Biochemist: The target is a small soluble extracytoplasmic protein from Paracoccaceae: MAVLRRLAPIAFAIATTAAASAAFAQEGADGVQIELNRADQRDDACQLVFVARNDGAAGLDQLALEMVLFDRDGGVAKLTLLDFQALPAGRTRVRSFDMQGLDCASLGRVLVNATATCEPQDAPGCTDMTLESRLDEIEVLQ

The starting antibody Fv, numbered sequentially along each chain, is: VH: EVQLQQSGAELVKPGASVKISCKASGYTFLISDMNWVKQSRGKSLEWIGYIDPFSGKTNYNQRFKGKATLTVDKSSSTAYIQLNSLTSEDSAVYYCARDYYSPLAGLAYWGQGTSVTVSS VL: DIVMTQTTSSLSASLGDRVTISCRASQDISGYLNWYQQKPDGTVKLLLYYANNLQSGVPSRFSGSGSGTDYSLTISNLEPEDIATYYCQQSGKTPDTFGGGTKLEIK

Predicted structure:
Amino acid sequence: MAVLRRLAPIAFAIATTAAASAAFAQEGADGVQIELNRADQRDDACQLVFVARNDGAAGLDQLALEMVLFDRDGGVAKLTLLDFQALPAGRTRVRSFDMQGLDCASLGRVLVNATATCEPQDAPGCTDMTLESRLDEIEVLQ
Amino acid sequence: EVQLQQSGAELVKPGASVKISCKASGYTFLISDMNWVKQSRGKSLEWIGYIDPFSGKTNYNQRFKGKATLTVDKSSSTAYIQLNSLTSEDSAVYYCARDYYSPLAGLAYWGQGTSVTVSS
Amino acid sequence: DIVMTQTTSSLSASLGDRVTISCRASQDISGYLNWYQQKPDGTVKLLLYYANNLQSGVPSRFSGSGSGTDYSLTISNLEPEDIATYYCQQSGKTPDTFGGGTKLEIK
């Protein structure tokens, strides 16, 4: 029994693909965005450098976040508070924190465990906050 | 408000030991390292070391290894320094001081100090 | 250890004056320089951190400057409560070390 082989016509379509800017980057246009930007080993401390941007219309007078730092095996290595201080509306601030007694190479994840302080409480950045990491080796979780 | 309340003045004999307490309130004790600082009469401040109250990990100034022992009691939010084999050179005011949450900050909150006098 | 030097141990000035207190590190400390005020009763508080950042609650008449090995604290418009001893401290390399202090008196 001969079965006819189907030959599909080859349609040659040149699709002009508009380069979709992968704006997977996020939607917190009115809130606070915080990026872990660098982890620099100093002496006996790991310096974490954050870039914080307030895209909201209202400034924050105070932002402090309770953080849990995990080693690469998933163990809790440190509990700390990071005081980002004031974050004026529409402005970017760089905040650096020295995690004493910590080796940057051992750090795997950073968890935002709680918002310890956010003033004024009704500012959009207090409830609309996105944290992420630029670093492949260190994740940021919420 | 953040407070660091230290135990009272000590008058002790040479060769004895003393233990000074620093009770913390107004913040979550486990999230900040507790530092200890010595000031001899008419002299500058000397950093003794710190303890991470979460892990119990310590870091000592080499000058104070064997002299000072830093501990914490998590349940009472209290840090301690024990000073051993006291001599007249140990007569000083001893402060506890907490790291601040601010970026790159120094010692933002200090106890009132505890005077230790070593006298024969 | 990094040696912190405050060459002026005592300073006398009048109310309203502007005074500058110097601090030198024995090696580059990259701005890891803090300033403390110790009142005559022994009370210590942080004034400035990372060379020129004003601690919360500290009057704006206090300011800091410097880089590398050379740093200074400036007090403008001196007030009576500024009678104290001022210490610099480096926190860039363990062990943390303090300067010898500068005692400020108002004449």
């Amino acid at each position: 029994m001969a079965v006819l082989r189907r030959l599909a016509p080859i349609a040659f379509a040149i699709a002009t693909t508009a380069a979709a800017s992968a704006a997977f980057a996020q939607e917190g246009a009115d809130g606070v965005q915080i990026e872990l930007n660098r982890a620099d080993q100093r002496d006996d401390a790991c310096q974490l450098v954050f870039v914080a941007r307030n895209d909201g219309a209202a400034g924050l007078d105070q932002l402090a976040l309770e953080m849990v730092l995990f080693d690469r095996d998933g163990g809790v290595a440190k509990l700390t508070l990071l005081d980002f201080q004031a974050l004026p509306a529409g402005r970017t601030r760089v905040r650096s924190f020295d995690m004493q007694g910590l080796d940057c190479a051992s750090l795997g994840r950073v968890l935002v465990n709680a918002t310890a302080t956010c003033e004024p409480q009704d500012a959009p950045g207090c409830t609309d906050m996105t944290l992420e990491s630029r670093l492949d080796e260190i994740e940021v979780l919420q | 408000e953040v407070q660091l309340q230290q135990s009272g003045a000590e008058l002790v004999k040479p060769g004895a030991s003393v233990k000074i307490s620093c009770k913390a309130s107004g913040y979550t004790f486990l999230i900040s390292d507790m530092n200890w600082v010595k000031q001899s009469r008419g002299k500058s401040l000397e950093w003794i070391g710190y303890i991470d109250p979460f892990s119990g990990k310590t870091n000592y100034n080499q000058r104070f290894k064997g002299k000072a022992t830093l501990t914490v009691d998590k349940s009472s939010s209290t840090a301690y320094i024990q000073l051993n084999s006291l001599t007249s050179e140990d007569s000083a005011v001893y402060y506890c001081a907490r790291d601040y949450y601010s970026p790159l900050a120094g010692l933002a909150y200090w106890g009132q100090g505890t005077s230790v006098t070593v006298s024969s | 250890d990094i040696v912190m030097t405050q060459t002026t141990s005592s300073l006398s000035a009048s109310l309203g004056d502007r005074v500058t207190i110097s601090c030198r590190a024995s090696q580059d400390i990259s701005g890891y320089l803090n300033w403390y005020q110790q009142k005559p009763d022994g009370t210590v508080k942080l004034l400035l951190y990372y060379a020129n950042n004003l601690q919360s609650g500290v009057p704006s008449r206090f300011s800091g400057s410097g880089s590398g090995t050379d740093y200074s604290l400036t007090i403008s418009n001196l007030e009576p409560e500024d009678i104290a001893t001022y210490y610099c401290q480096q926190s860039g390399k363990t062990p943390d070390t303090f300067g010898g202090g500068t005692k400020l008196e108002i004449k």

Structural biologist: Every structure and change in binding here is a computational prediction, not a measurement.

Biochemist: What does VH Y50H do in the first trial?

Structural biologist: It gives a large predicted loss. VH Tyr50, in CDR-H2, rests against target Gln100 and hydrogen bonds to the backbone of target Gly101. With histidine, the Fv cannot be placed reliably. The shorter side chain may be unable to make both contacts.

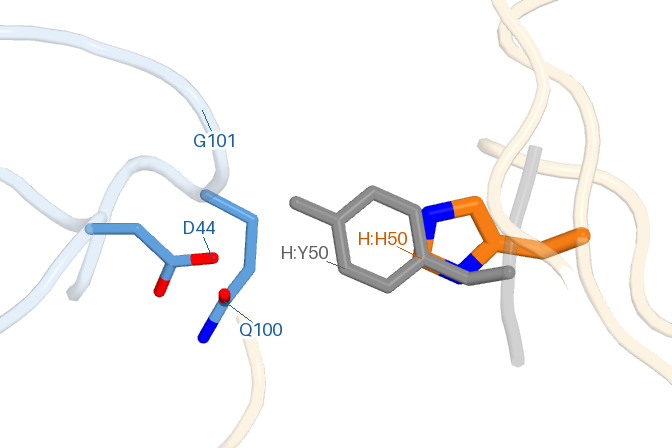
VH Y50H, with the old side chain in gray, the new one in orange, and target Asp44, Gln100 and Gly101 in blue. Each close-up shows one of several predicted models, with close polar atoms joined by dashes; the text counts only contacts that most of the models share.

Biochemist: How about VH Y101N/L104G, in CDR-H3?

Structural biologist: Predicted binding is about the same, so the starting design remains the parent. VH Tyr101 lies against target Leu81 and Asp83, with a backbone hydrogen bond to the latter; asparagine bonds to target Thr80 instead. Glycine gives up the contact of VH Leu104 with target Ser96. Meanwhile, VH Tyr100 settles against target Leu81 and Asp83, which may offset the losses.

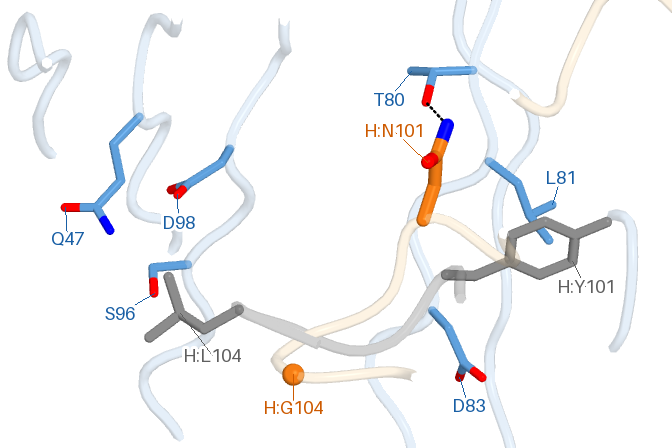
VH Y101N/L104G, with target Thr80, Leu81, Asp83 and Ser96.

Biochemist: And VH S102I/VL Y32L?

Structural biologist: Predicted binding is much weaker. In the parent, VH Ser102 hydrogen bonds to target Gln85, while VL Tyr32, in CDR-L1, leans on target Arg42 and bonds to target Gln47. Neither new side chain can hydrogen bond, but the variant has no dependable pose, and this trial cannot separate the two mutations.

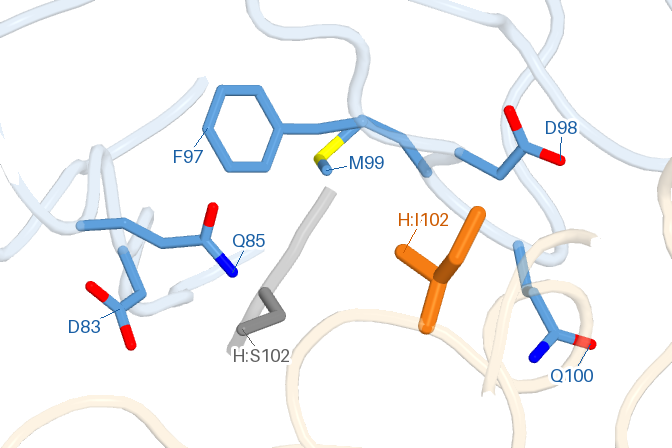
VH S102I laid onto the parent's pose, near target Asp83, Gln85 and Phe97.

Biochemist: What happens with VH D52E/S102G?

Structural biologist: The pair is predicted to impair binding severely. VH Asp52, in CDR-H2, forms a salt bridge with target Lys78. Glutamate keeps the charge but moves it outward, while glycine removes the hydroxyl that bonds to target Gln85 and may loosen CDR-H3. Either could matter, and no convincing complex emerges to show which.

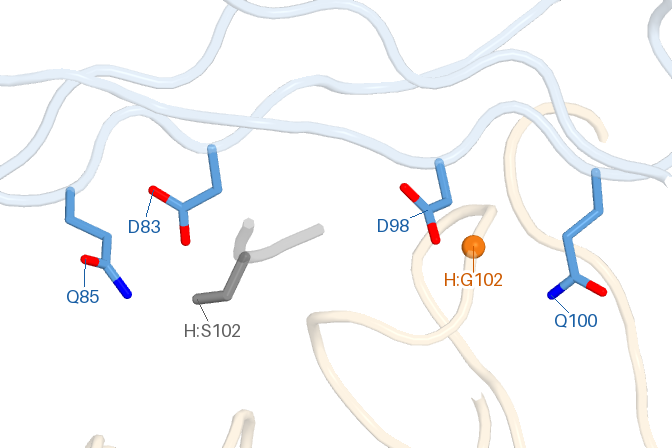
VH S102G superimposed on the parent's pose, with target Asp83 and Gln85.

Biochemist: What about VH Y50I/VL Y49V?

Structural biologist: That is a predicted loss, with an uncertain binding position. The parent's VH Tyr50 engages target Gln100 and Gly101, and VL Tyr49, a framework residue, hydrogen bonds to target Gln85. Short aliphatic side chains presumably cannot replace the reach and hydroxyl groups of these tyrosines.

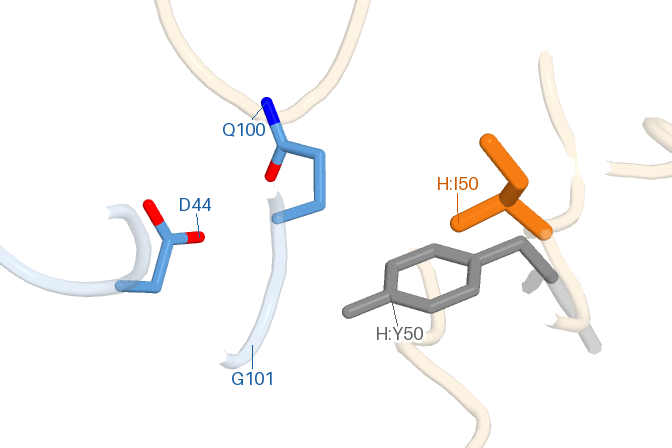
VH Y50I beside target Asp44, Gln100 and Gly101.

Biochemist: And VH S102I alone?

Structural biologist: It is predicted to improve binding, and this variant becomes the parent. The serine's hydrogen bond to target Gln85 gives way to isoleucine packing against target Asp83. Covering more surface may be worth more here than one polar contact. This also suggests that the loss with VH S102I/VL Y32L comes from replacing VL Tyr32, or from the combination.

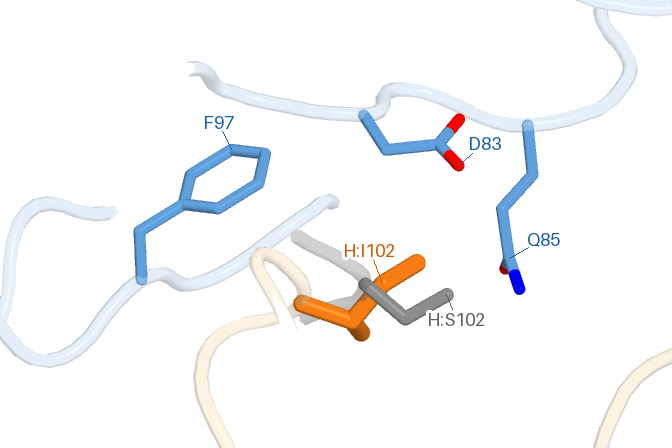
VH S102I with target Asp83, Gln85 and Phe97.

Biochemist: How does VH F54Y/VL G92D fare?

Structural biologist: It is predicted to be very harmful. VH Phe54, in CDR-H2, sits on the hydrophobic target residues Val76 and Leu79, where an added hydroxyl could be awkward to bury. VL Gly92, in CDR-L3, bonds through its backbone to target Arg42. The variant's placement is unreliable, and neither mutation can be singled out.

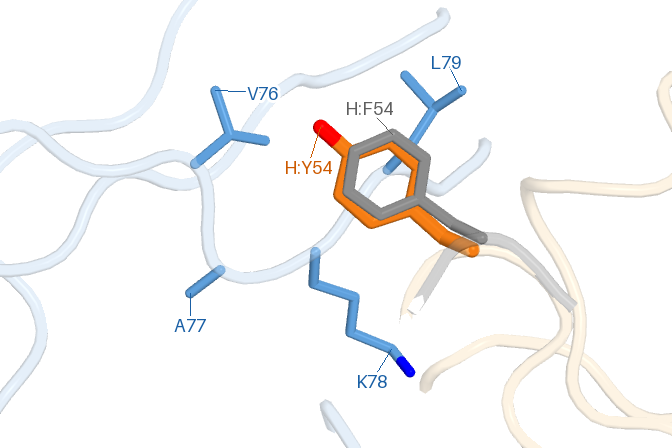
VH F54Y overlaid on the parent's pose, alongside target Val76, Ala77, Lys78 and Leu79.

Biochemist: What does VL S91D do?

Structural biologist: Predicted binding is far weaker. In this parent, the backbone of VL Ser91 hydrogen bonds to target Arg42, and the variant finds no well-defined pose. Aspartate could make the same backbone bond, so the contacts don't explain the loss.

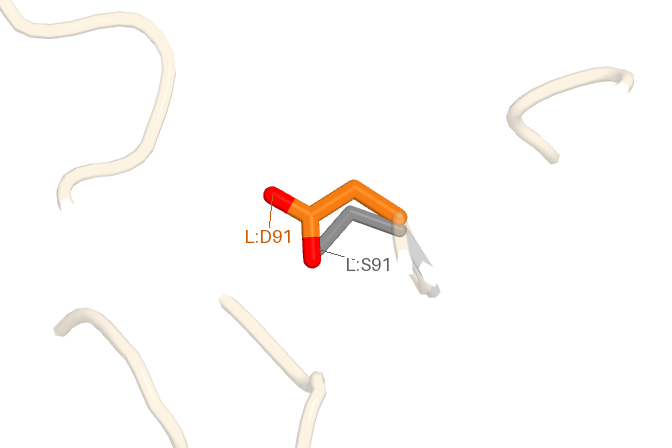
VL S91D laid onto the parent's pose, with no target residue close enough to draw.

Biochemist: And VH I31F/Y101H?

Structural biologist: A large predicted gain, and both mutations are carried forward. In CDR-H1, VH Ile31 touches target Leu79, Thr80 and Leu81. Phenylalanine still covers the first two, reaches target Glu66, and pairs its backbone with that of target Leu81. VH Tyr101 contacts target Leu81 and Leu82 in this parent. Histidine keeps those contacts, extends to target Phe97 and Met99, and hydrogen bonds to target Thr80 and, backbone to backbone, target Asp83.

Neighbors join in: VH Thr28 bonds to target Glu66, VH Leu30 meets target Leu79, and VH Tyr100 meets target Leu81. Both loops seem to fit more closely along the target's strand, though the credit belongs to the pair.

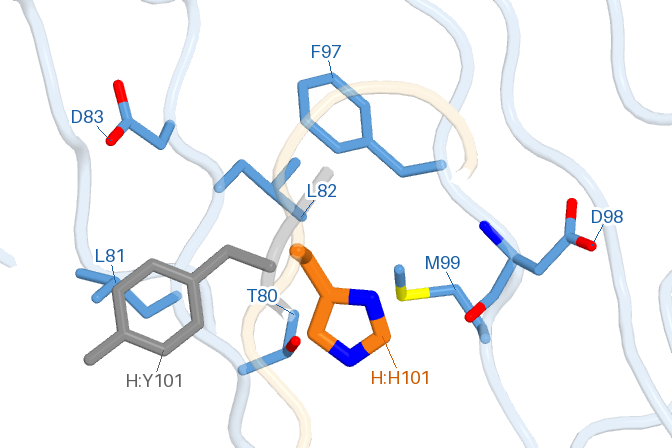
VH Y101H among target Thr80, Leu81, Leu82, Asp83, Phe97 and Met99.

Biochemist: What comes of VH T28R/H101N?

Structural biologist: Predicted binding is stronger, making this the parent. VH Arg28 replaces the threonine's hydrogen bond to target Glu66 with a salt bridge and packing. VH Asn101 retains the bonds to target Thr80 and Asp83 and the contact with target Leu82, but loses target Leu81, Phe97 and Met99. The new charge pair may outweigh that lost packing, although neither mutation is tested alone.

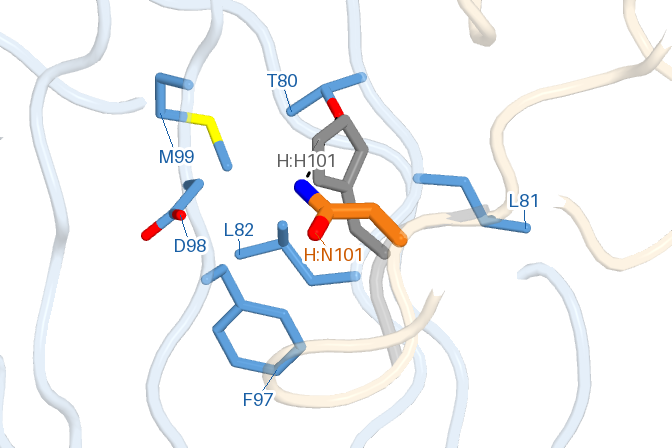
VH H101N with target Thr80, Leu81, Leu82, Phe97 and Met99.

Biochemist: What about VL S91D/G92D?

Structural biologist: Together they are predicted to be harmless, but no better, so the parent stays. VL Ser91 has no stable target contact in this parent, whereas VL Asp91 bonds through its backbone to target Arg42. VL Asp92 trades the glycine's backbone bond for a salt bridge to that arginine, and VH Ile102 picks up contact with target Asp83. Why these additions bring no benefit is unclear. Given the earlier loss with VL S91D, its effect seems to depend on the surrounding sequence.

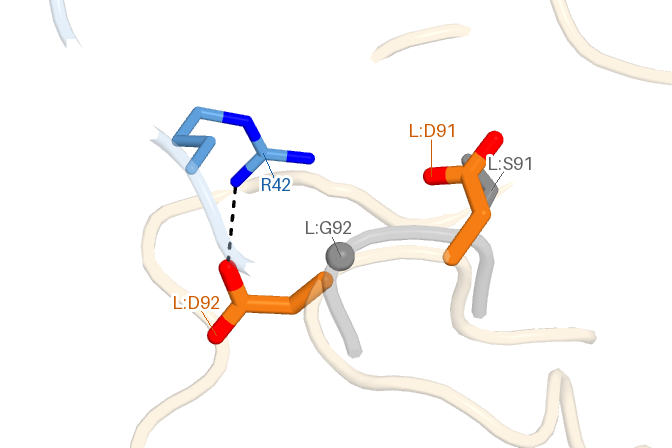
VL S91D/G92D beside target Arg42.

Biochemist: How does VH D52F/Y100W turn out?

Structural biologist: The predicted loss is large, and no trustworthy pose remains. Phenylalanine cannot form the salt bridge that VH Asp52 makes with target Lys78. VH Tyr100 lies against target Leu81 and Asp83 and hydrogen bonds to the latter, an arrangement the bulkier tryptophan may not fit.

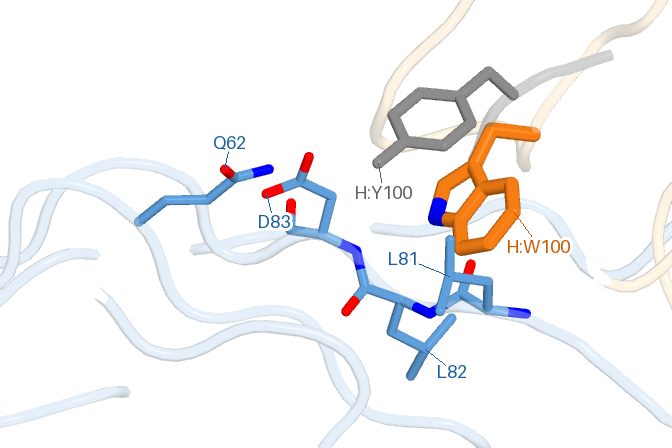
VH Y100W placed on the parent's pose, with target Gln62, Leu81, Leu82 and Asp83.

Biochemist: And VH A105I?

Structural biologist: Predicted binding is essentially unchanged, and the mutation is not kept. VH Ala105, in CDR-H3, makes no consistent contact, while isoleucine reaches target Asp98 and Gln100. These polar residues may offer little reward for extra hydrocarbon at this spot.

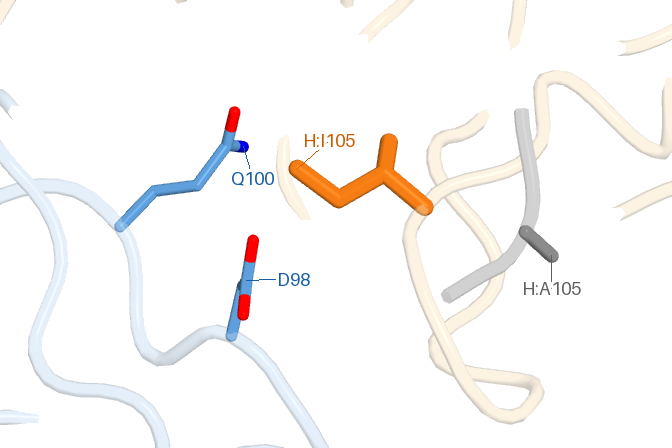
VH A105I next to target Asp98 and Gln100.

Biochemist: What is the effect of VH N101D/VL Y32H?

Structural biologist: It is predicted to impair binding. VH Asp101 keeps the backbone pairing with target Asp83 but loses the asparagine's contacts with target Thr80 and Leu82. A negative charge may sit poorly among the hydrophobic and acidic residues there. VL His32 still engages target Arg42 but lacks the tyrosine's bond to target Gln47, so both mutations could contribute.

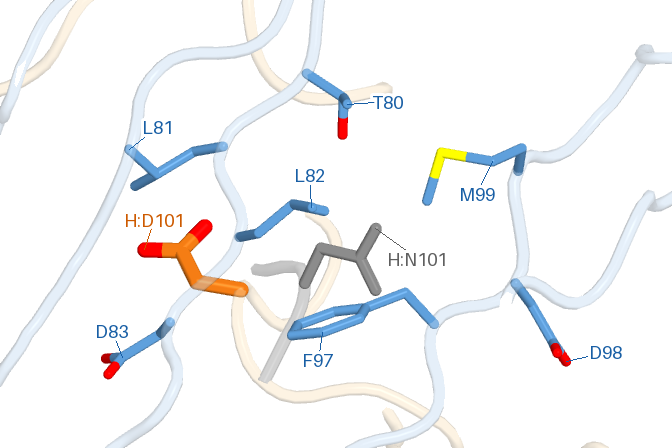
VH N101D with target Thr80, Leu82, Asp83 and Asp98.

Biochemist: And VH N101K/VL G92D?

Structural biologist: This pair is predicted to be helpful, and both mutations enter the parent. VH Lys101 gives up the bond to target Thr80 but keeps the contact with target Leu82 and the backbone pairing with target Asp83. It also lies along target Phe97 and Met99 and bonds to the backbone of target Asp98, which plausibly suits a long hydrocarbon chain ending in an amine. VL Asp92 exchanges a backbone bond to target Arg42 for a salt bridge, while VH Asp33 loses a hydrogen bond to target Gln100. Neither mutation's share is isolated, but the tolerance for VL Asp92 casts suspicion on VH F54Y in their earlier pairing, albeit in another parent.

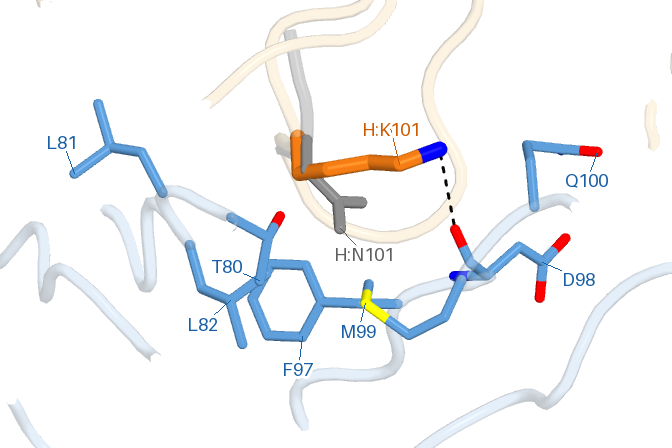
VH N101K among target Thr80, Leu82, Phe97, Asp98 and Met99.

Biochemist: What does VH Y50I/Y100V do?

Structural biologist: Predicted binding is weaker, so the parent is retained. VH Ile50 only grazes target Gln100 and loses the bond to target Gly101. VH Tyr100 covers target Leu81 and Asp83 and hydrogen bonds to target Gln62 and Asp83; valine loses those bonds and most of the packing. Both replacements appear too short.

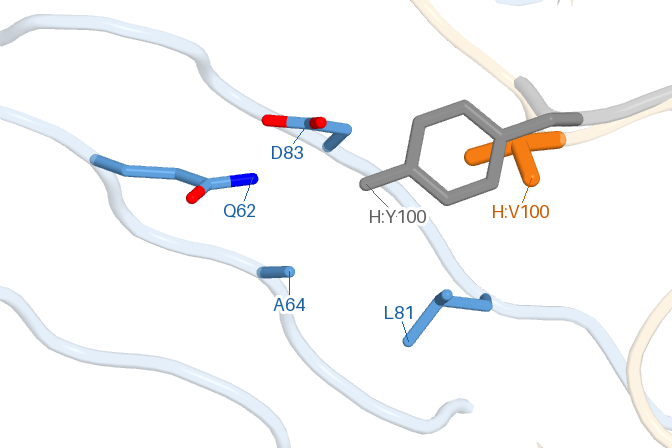
VH Y100V with target Gln62, Ala64, Leu81 and Asp83.

Biochemist: Which design is best overall?

Structural biologist: The one carrying VH T28R/I31F/Y101K/S102I and VL G92D. Its predicted binding is much stronger than the starting design's, and its interface is modelled with confidence.

Its sequence is: VH: EVQLQQSGAELVKPGASVKISCKASGYRFLFSDMNWVKQSRGKSLEWIGYIDPFSGKTNYNQRFKGKATLTVDKSSSTAYIQLNSLTSEDSAVYYCARDYKIPLAGLAYWGQGTSVTVSS VL: DIVMTQTTSSLSASLGDRVTISCRASQDISGYLNWYQQKPDGTVKLLLYYANNLQSGVPSRFSGSGSGTDYSLTISNLEPEDIATYYCQQSDKTPDTFGGGTKLEIK

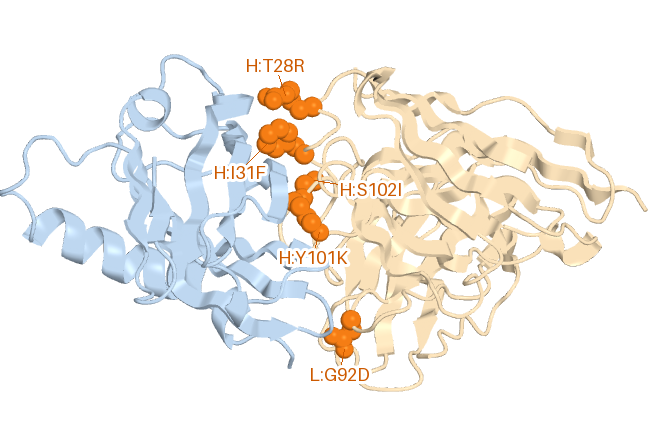
The whole final complex, with the target in pale blue, the binder in pale orange, and side chains that differ from the start as orange spheres.

Biochemist: So what does this target want from a binder?

Structural biologist: The predictions favor close packing along target Leu79 to Asp83, with backbone hydrogen bonds from VH positions 31 and 101. The preferred combination has phenylalanine at VH 31, lysine at VH 101 reaching target Phe97 and Met99, and isoleucine at VH 102, which ends up against target Gln85. VH Phe54 covers the hydrophobic patch at target Val76 and Leu79, while VH Pro103 and Leu104 lie along target Arg95 to Phe97.

Around that core, they favor complementary charges: VH Arg28 for target Glu66, VH Asp33 and Asp52 for target Lys78, and VL Asp92 for target Arg42. Tyrosines at VH 50, VH 100 and VL 32 supply both packing and hydrogen bonds.

The predictions argue against replacing those tyrosines, most directly VH Tyr50. Changing VH Asp52, VH Phe54 or VL Tyr49, or putting aspartate at VH 101 or glycine at VH 102, also looks unfavorable, though that evidence comes only from paired mutations.